# Substitutions in a minibinder against a HipA family kinase

The target is a HipA family kinase from Alphaproteobacteria.

Target sequence: MGERAEVESYLRAISVEAKSCELNDSGSVDCAYFCRCDDGSDYAVKNSDRNASLPHQEWFCTRLGELAGLVSPAIRIVRVDGRECFGSRWESGIETGTNNQNGWWTRAKTGEIDFSLLAPTLSRILAFDLFVHNVDRHLANYLVVKQRSGHAILAFDYSQAWIWNGLPPPPLPLGQQTNTVIALKILRRLFGEFIQFNEASLVCQKLRSIKISSIEAIILEHPSIWLTNQQKDGILTWWNSVERDQRLSQVEEGIKNGSYL

Starting binder sequence: MTKEAKENIKEMIFKIVELAEKNPNPSSEEVIKIFEEHKEKLKEYPNVSKSIDKLIEYAKKGRIDEILLYQLDVLYGFVLN

Backbone model:
């Protein structure tokens, strides 16, 4: 493990303290808050008030995705009035599609954002979302980051991924009425066939190579109260199962032959 | 906005996406029919009705891609909040 990786692991273990918080857009079912923290950064914060497993699910899927080669905002344990919550850091350069008239998809269609530069990352995110059975990857669950040479796109928000949809994950393909499938069909209509099998397959290869000790390490990174011992044992048992390998093959085959839709 | 109203907007978007999958150039009449049926169910929400009227204008011009772009912005603004 390199020195940078050791520093990042250390930082994740240290809580940051929220100094002020507000709801991230009002809504009766929103569980996310936006908090300014004592490290000088802002965080999108989620607690367990409406979904007991939500902080674990966000942490686990984000960290697993990073091991699979996805890039995501930094995550931290955020303390809000003594309570440990999941926090996703709001990075400098994030361009919110939600508080202007044009989302990133419209900007890509007009050529302001070069969609061809996003397609490899979108392909990787698809493979990961299929694996974790994420049914809620609507187009607003991507973050667009301005970079020196263009734009990058990141996935976030795993609140509807498989951990709390049950273990084992539901069978593929995802349902036709899911936000993930609807969003992919819209992107295909607007931009044509954009999914790159080689990029998706790379994610599956990385996922297949992850040792169970890495899965246990990810679980140990977050507060133990986010996950029961029974849930932890279920995850570890499934990770060692033939069903995990079979699911990865199903993801690859579905993307290769187009049946993922 | 009620859960039922949000589900109506999602259903409208789903029907348009299904139509576009079956036919690259759907007829304006088919598209407008879907919008008008859902507008009636959402008439108590004036801002939603106004947005649907704009979608009907695009449909009359045969502009399905503009419909999809505008629906995504409407979806984000009404359904996700």
């Amino acid at each position: 493990m390199g020195e940078r990786a050791e520093v990042e692991s250390y930082l994740r273990a240290i809580s940051v303290e929220a100094k002020s918080c507000e709801l991230n857009d009002s809504g009766s079912v929103d569980c996310a808050y936006f908090c300014r923290c004592d490290d000088g950064s802002d965080y999108a914060v989620k607690n367990s008030d409406r979904n007991a497993s939500l902080p674990h699910q966000e942490w686990f899927c984000t960290r697993l995705g990073e091991l699979a080669g996805l890039v995501s905002p930094a995550i931290r344990i955020v303390r809000v009035d003594g309570r440990e919550c999941f926090g996703s850091r709001w990075e400098s350069g994030i361009e919110t599609g939600t508080n202007n008239q044009n989302g990133w998809w419209t900007r890509a269609k007009t050529g302001e954002i070069d969609f061809s530069l996003l397609a490899p990352t979108l392909s990787r995110i698809l493979a990961f979302d299929l694996f974790v059975h994420n049914v809620d990857r609507h187009l607003a669950n991507y973050l667009v980051v301005k970079q020196r040479s263009g734009h990058a796109i990141l996935a976030f928000d795993y609140s509807q991924a498989w951990i709390w949809n049950g273990l084992p994950p539901p069978p593929l393909p995802l349902g036709q009425q899911t936000n993930t499938v609807i969003a992919l069909k819209i992107l295909r209509r607007l931009f044509g066939e954009f999914i790159q099998f080689n990029e998706a397959s790379l994610v599956c290869q990385k996922l297949r190579s992850i040792k169970i000790s890495s899965i246990e390490a990810i679980i140990l990174e977050h507060p133990s109260i986010w996950l029961t011992n029974q849930q932890k044992d279920g995850i570890l048992t499934w990770w060692n199962s033939v069903e995990r390998d079979q699911r990865l093959s199903q993801v690859e085959e579905g993307i290769k032959n187009g049946s993922y839709l | 906005m009620t859960k039922e109203a949000k589900e109506n907007i999602k259903e409208m978007i789903f029907k348009i996406v299904e139509l576009a999958e079956k036919n690259p150039n759907p007829s304006s009449e088919e598209v407008i029919k879907i919008f008008e049926e859902h507008k009636e169910k959402l008439k108590e929400y004036p801002n939603v009705s106004k947005s649907i009227d704009k979608l009907i204008e695009y449909a009359k011009k045969g502009r399905i891609d503009e419909i999809l772009l505008y629906q995504l912005d409407v979806l984000y603004g009404f359904v996700l909040n």

All structures and binding outcomes here are computed predictions, not measurements.

## 1. I64A/L72N

In binder helix 4, I64 rests against target R189, and L72 against target W105, L139 and I186. The I64A/L72N variant is predicted to engage the target far less strongly than the starting design, which remains the baseline.

No reliable bound arrangement emerges. Polar asparagine probably suits the hydrophobic patch poorly, although shortening I64 may also contribute.

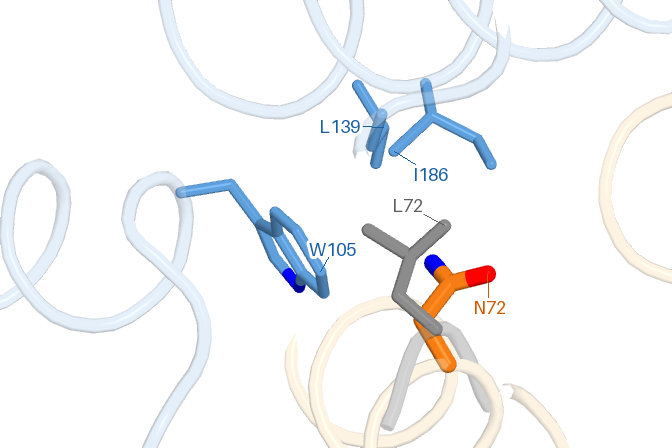
L72N near target W105, L139 and I186, with the old side chain gray, the new one orange and target residues blue. Only one of the repeated predictions is pictured each time, with dashes for its possible hydrogen bonds; the text counts only contacts that most of the models share.

## 2. K10Q/V79I

Neither K10 in binder helix 1 nor V79 in helix 4 touches the target consistently. Carrying K10Q/V79I, the binder is expected to attach more firmly, and it becomes the baseline.

Q10 hydrogen-bonds to target N179, while I79 finds no stable partner. The neutral amide is the likelier contributor, but the substitutions are not tested separately.

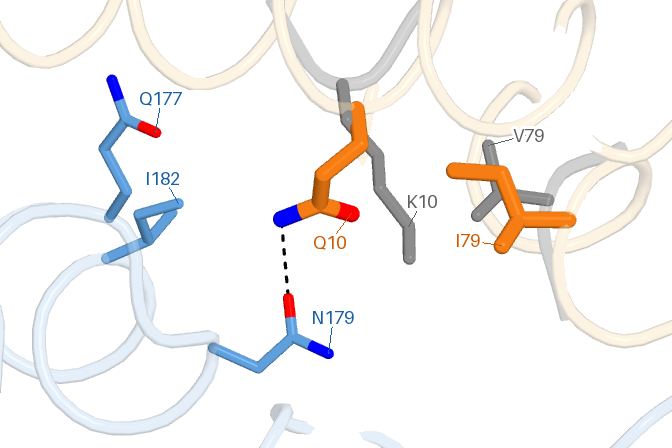
K10Q/V79I with target Q177, N179 and I182.

## 3. L69M/Q71F

In binder helix 4, L69 contacts target W105, T106, K109 and L190, and Q71 grazes target I186. Introduced into the baseline, L69M/Q71F produces a predicted gain in binding, and both substitutions are kept.

M69 retains the same partners, and F71 has no consistent one. Binder Q10 adds contacts with target I182 and the Q177 backbone, and binder L68 reaches target L190, although binder D73 loses its hydrogen bond to target G103. Flexible methionine may let the interface settle more closely.

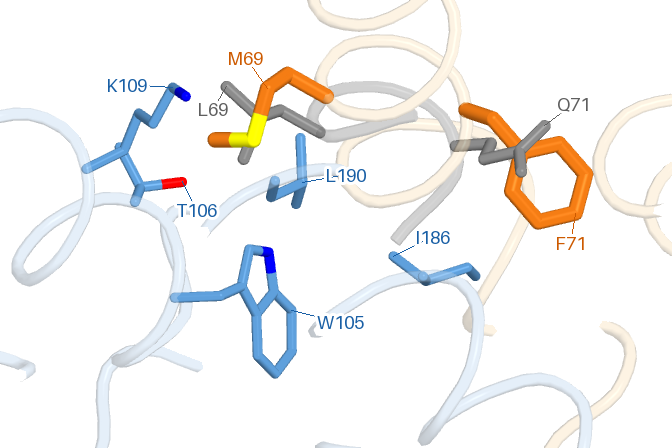
L69M/Q71F with target W105, T106, K109, I186 and L190.

## 4. I64N/L68K

Binder I64 and L68, in helix 4, both lie against target R189, and L68 also meets target L190. The modelled consequence of I64N/L68K is a large loss in complex formation, so the baseline stands.

The binder cannot be placed with confidence. Both substitutions remove hydrophobic surface, and target R189 may repel the new lysine.

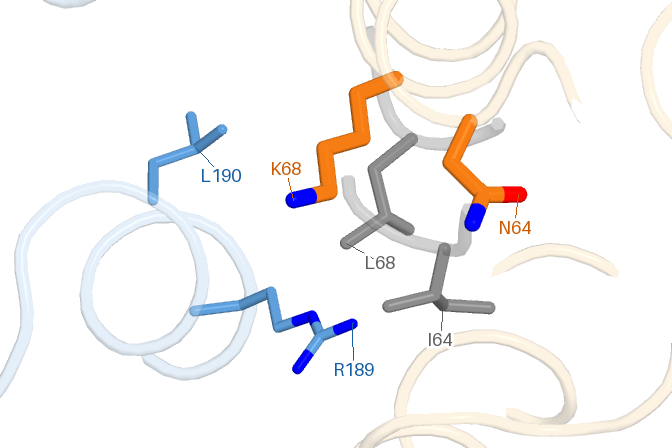
I64N/L68K with target R189 and L190.

## 5. Q10W/P24E/D73N

Binder Q10 hydrogen-bonds to target Q177 and N179 and touches I182. Binder loop residue P24 makes a backbone hydrogen bond to target R189, and D73 in helix 4 skims target Q101 and N102. Q10W/P24E/D73N yields a binder predicted to grip about as firmly as the baseline, and it is not adopted.

W10 keeps only the I182 contact, while E24 preserves the backbone bond. N73 touches target N100 and hydrogen-bonds to W105 and T106. Gains at position 73 may offset losses at position 10.

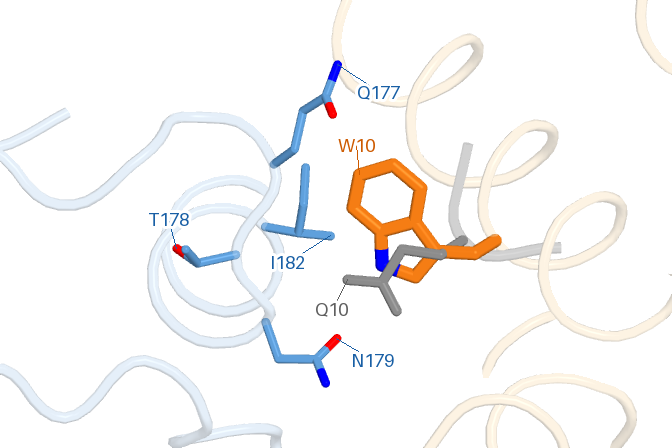
Q10W with target Q177, T178, N179 and I182.

## 6. I79T/N81H

In the baseline, binder I79 makes a backbone hydrogen bond to target N179, and the terminal N81 brushes target S26 through V29, D136, H138 and N179. The I79T/N81H variant is predicted to engage the target far less strongly and is discarded.

T79 has no stable contact, and H81 leans on target S26. Binder D65 also loses its salt bridge to target K109. Threonine may unsettle the end of helix 4, though histidine could share responsibility.

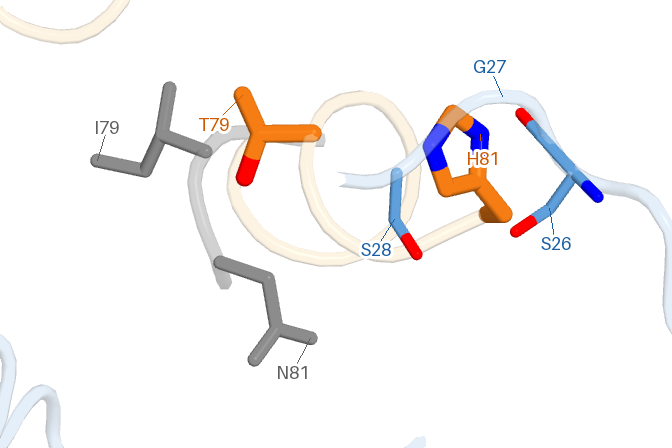
I79T/N81H with target S26, G27 and S28, the old binder superimposed on the new pose.

## 7. Y76F/L80I

In binder helix 4, Y76 contacts target H138 and L139 and hydrogen-bonds to the L139 backbone. Binder L80 also meets H138. Carrying Y76F/L80I, the binder is expected to attach less firmly, and the baseline is unchanged.

Both new residues touch only H138, and binder I79 loses its bond to target N179. Removing the tyrosine hydroxyl appears to cost a hydrogen bond without giving the ring new partners.

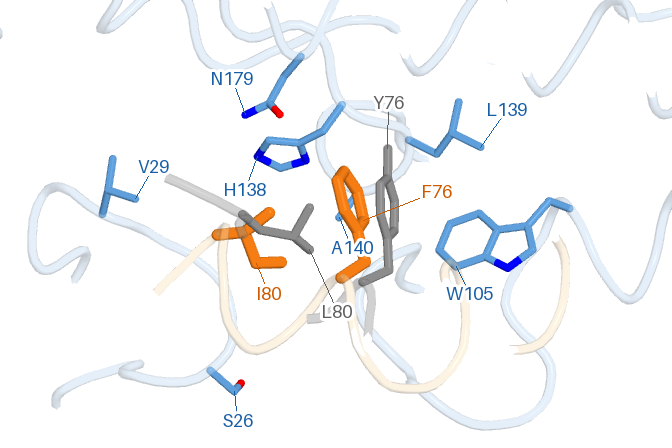
Y76F/L80I with target residues including H138, L139 and N179.

## 8. I13M/Y76F/L80T

I13 in binder helix 1 contacts target I182. Binder Y76 and L80 adjoin target H138, with Y76 also bonded to target L139. Introduced into the baseline, I13M/Y76F/L80T produces a computed gain in binding, and all three substitutions are carried forward.

F76 now nestles among target H138, N179, I182 and A183. T80 keeps the H138 contact, M13 only grazes I182, and binder L68 and F71 reach target I186. Comparison with variant 7 suggests that F76 depends on its neighbours: smaller T80 or flexible M13 may give the ring room to move.

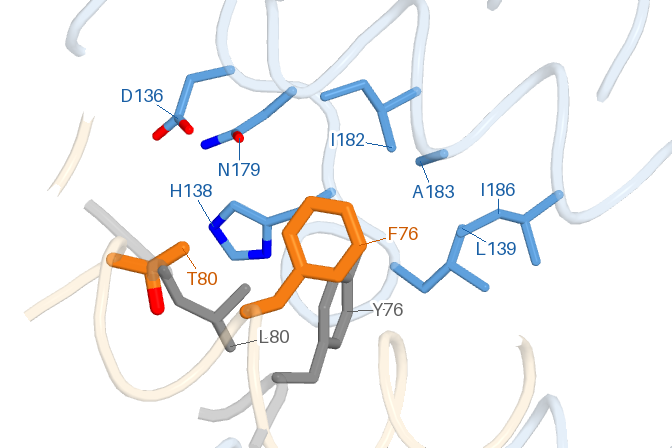
Y76F/L80T with target residues including H138, N179, I182 and A183.

## 9. M13I/N81E

Binder M13 lightly touches target I182, and binder N81 now shares a backbone-to-backbone hydrogen bond with target V29. For complex formation, M13I/N81E means a large predicted loss, and neither substitution is kept.

I13 skims target I182 and I186, and E81 only brushes target G27. Binder F76 loses target I182 and A183. Branched isoleucine may obstruct the ring, while glutamate may disturb the terminal backbone pairing.

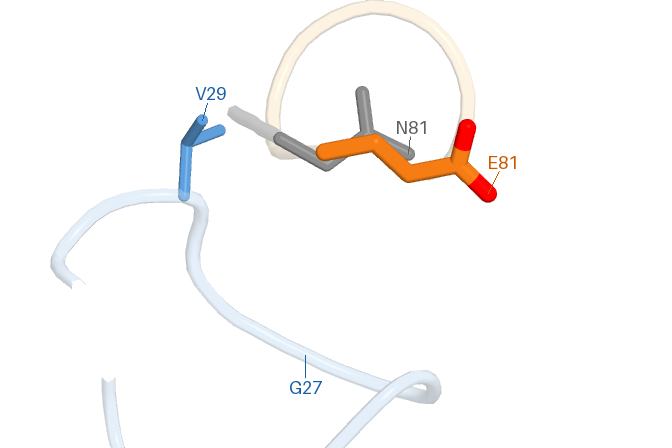
N81E with target G27 and V29.

## 10. E18Q/L72V

E18 in binder helix 1 forms a salt bridge with target K185, and binder L72 sits against target W105, L139 and I186. E18Q/L72V yields a binder predicted to grip far less firmly, so the baseline stays.

Uncharged Q18 loses the bridge. V72 keeps the same partners but probably fills the space less completely, and binder N81 loses its bond to target V29. Either substitution could account for the decline.

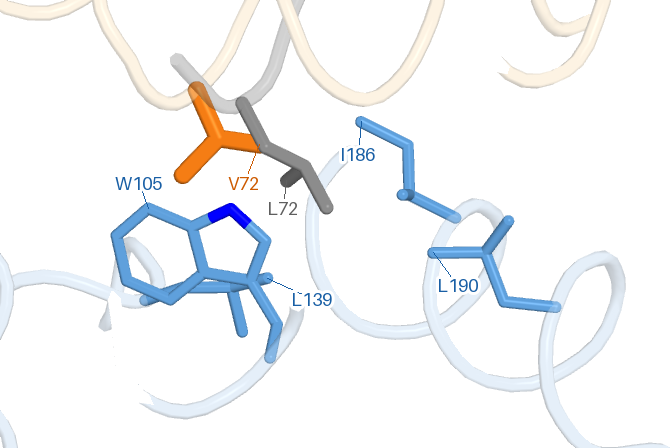
L72V with target W105, L139, I186 and L190.

## 11. F14Q/F76Y

F14 in binder helix 1 covers target Q176, Q177 and I182, while binder F76 contacts target H138, N179, I182 and A183. The F14Q/F76Y variant is modelled as engaging the target far less strongly than the baseline and is set aside.

Q14 loses Q176, and Y76 returns to H138 and L139, restoring its hydrogen bond. That bond apparently cannot compensate for the aromatic packing lost across both positions.

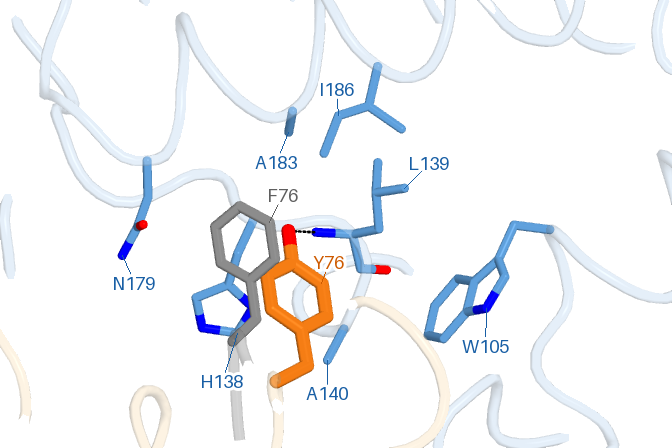
F76Y with target residues including H138, L139, N179 and A183.

## 12. Q10M/I64Y

Binder Q10 hydrogen-bonds to target N179, and binder I64 now scarcely reaches target R189. Carrying Q10M/I64Y, the binder is expected to attach far less firmly, and the baseline is retained.

M10 touches N179 without a hydrogen bond, and Y64 lies against R189. Binder L68 and F71 both lose target I186. Since variant 5 also gives up the N179 bond with little net change, displacement of helix 4 by the bulky tyrosine may contribute.

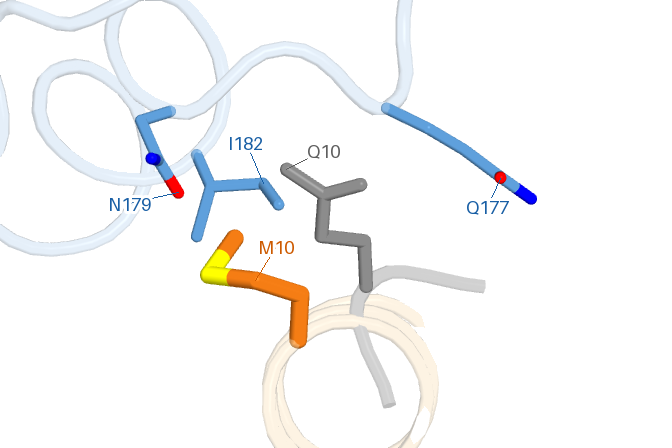
Q10M with target Q177, N179 and I182.

## 13. A20D/I64W

A20 in binder helix 1 and I64 in helix 4 make only marginal contact with target R189. Introduced into the baseline, A20D/I64W produces a predicted loss in binding and is not carried forward.

D20 forms a salt bridge with R189, while W64 remains peripheral. Binder P24 and N81 lose their backbone bonds to target R189 and V29, respectively. The new charge may draw the arginine away from an existing partner.

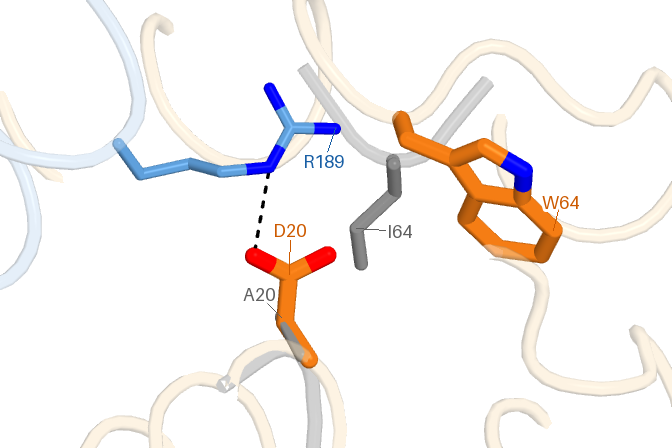
A20D/I64W with target R189.

## 14. E11Q/T80P

E11 in binder helix 1 rests on target Q177, and binder T80 on target H138. The computed effect of E11Q/T80P on complex formation is a large loss, leaving the baseline in place.

Q11 only grazes Q177, and P80 has no consistent partner. The binder shifts, and its F76 loses target N179 and I182. Proline, which lacks a backbone amide hydrogen, probably distorts the end of helix 4, although E11Q may add to the effect.

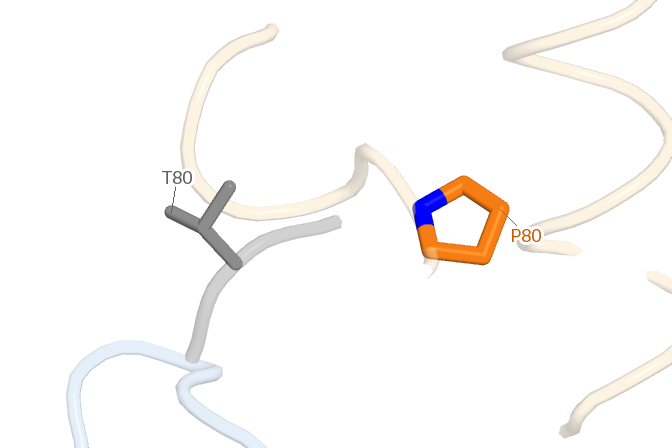
T80P with the old binder superimposed on the new pose and no target residue near enough to draw.

## What the target favors

The best design is variant 8, which carries K10Q/I13M/L69M/Q71F/Y76F/V79I/L80T. Its interface is modelled with confidence, and it is predicted to bind far better than the starting design.

Final binder sequence: MTKEAKENIQEMMFKIVELAEKNPNPSSEEVIKIFEEHKEKLKEYPNVSKSIDKLIEYAKKGRIDEILMYFLDVLFGFITN

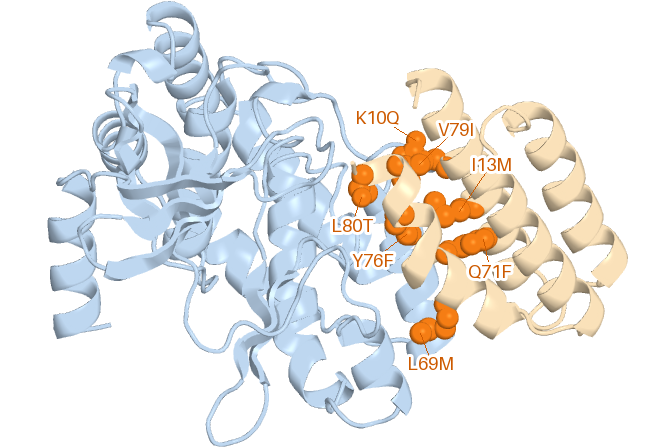
The final complex, with the target pale blue, the binder pale orange and side chains that differ from the start as orange spheres.

The predictions favor a hydrophobic face on binder helix 4, where L68, M69, F71 and L72 together cover target W105, L139, I186 and L190. Binder F76 extends this face toward target I182 and A183 when accompanied by flexible M13 and small T80. On binder helix 1, aromatic F14 covers target Q176, Q177 and I182, and aliphatic V17 meets target K185 and I186.

Around this core, the favored design pairs acidic binder residues E18, E21 and D65 with target K185, R188 and R189. Hydrogen bonds join binder Q10 to target N179 and binder D73 to target W105, while the backbones of binder P24 and N81 hold target R189 and V29.

The predictions disfavor polar or shorter residues at binder positions 14, 68 and 72, loss of charge at 18, proline at 80, and histidine or glutamate at 81. Every variant replacing binder I64 also fares worse. Because each variant combines substitutions, these preferences for individual positions remain inferences.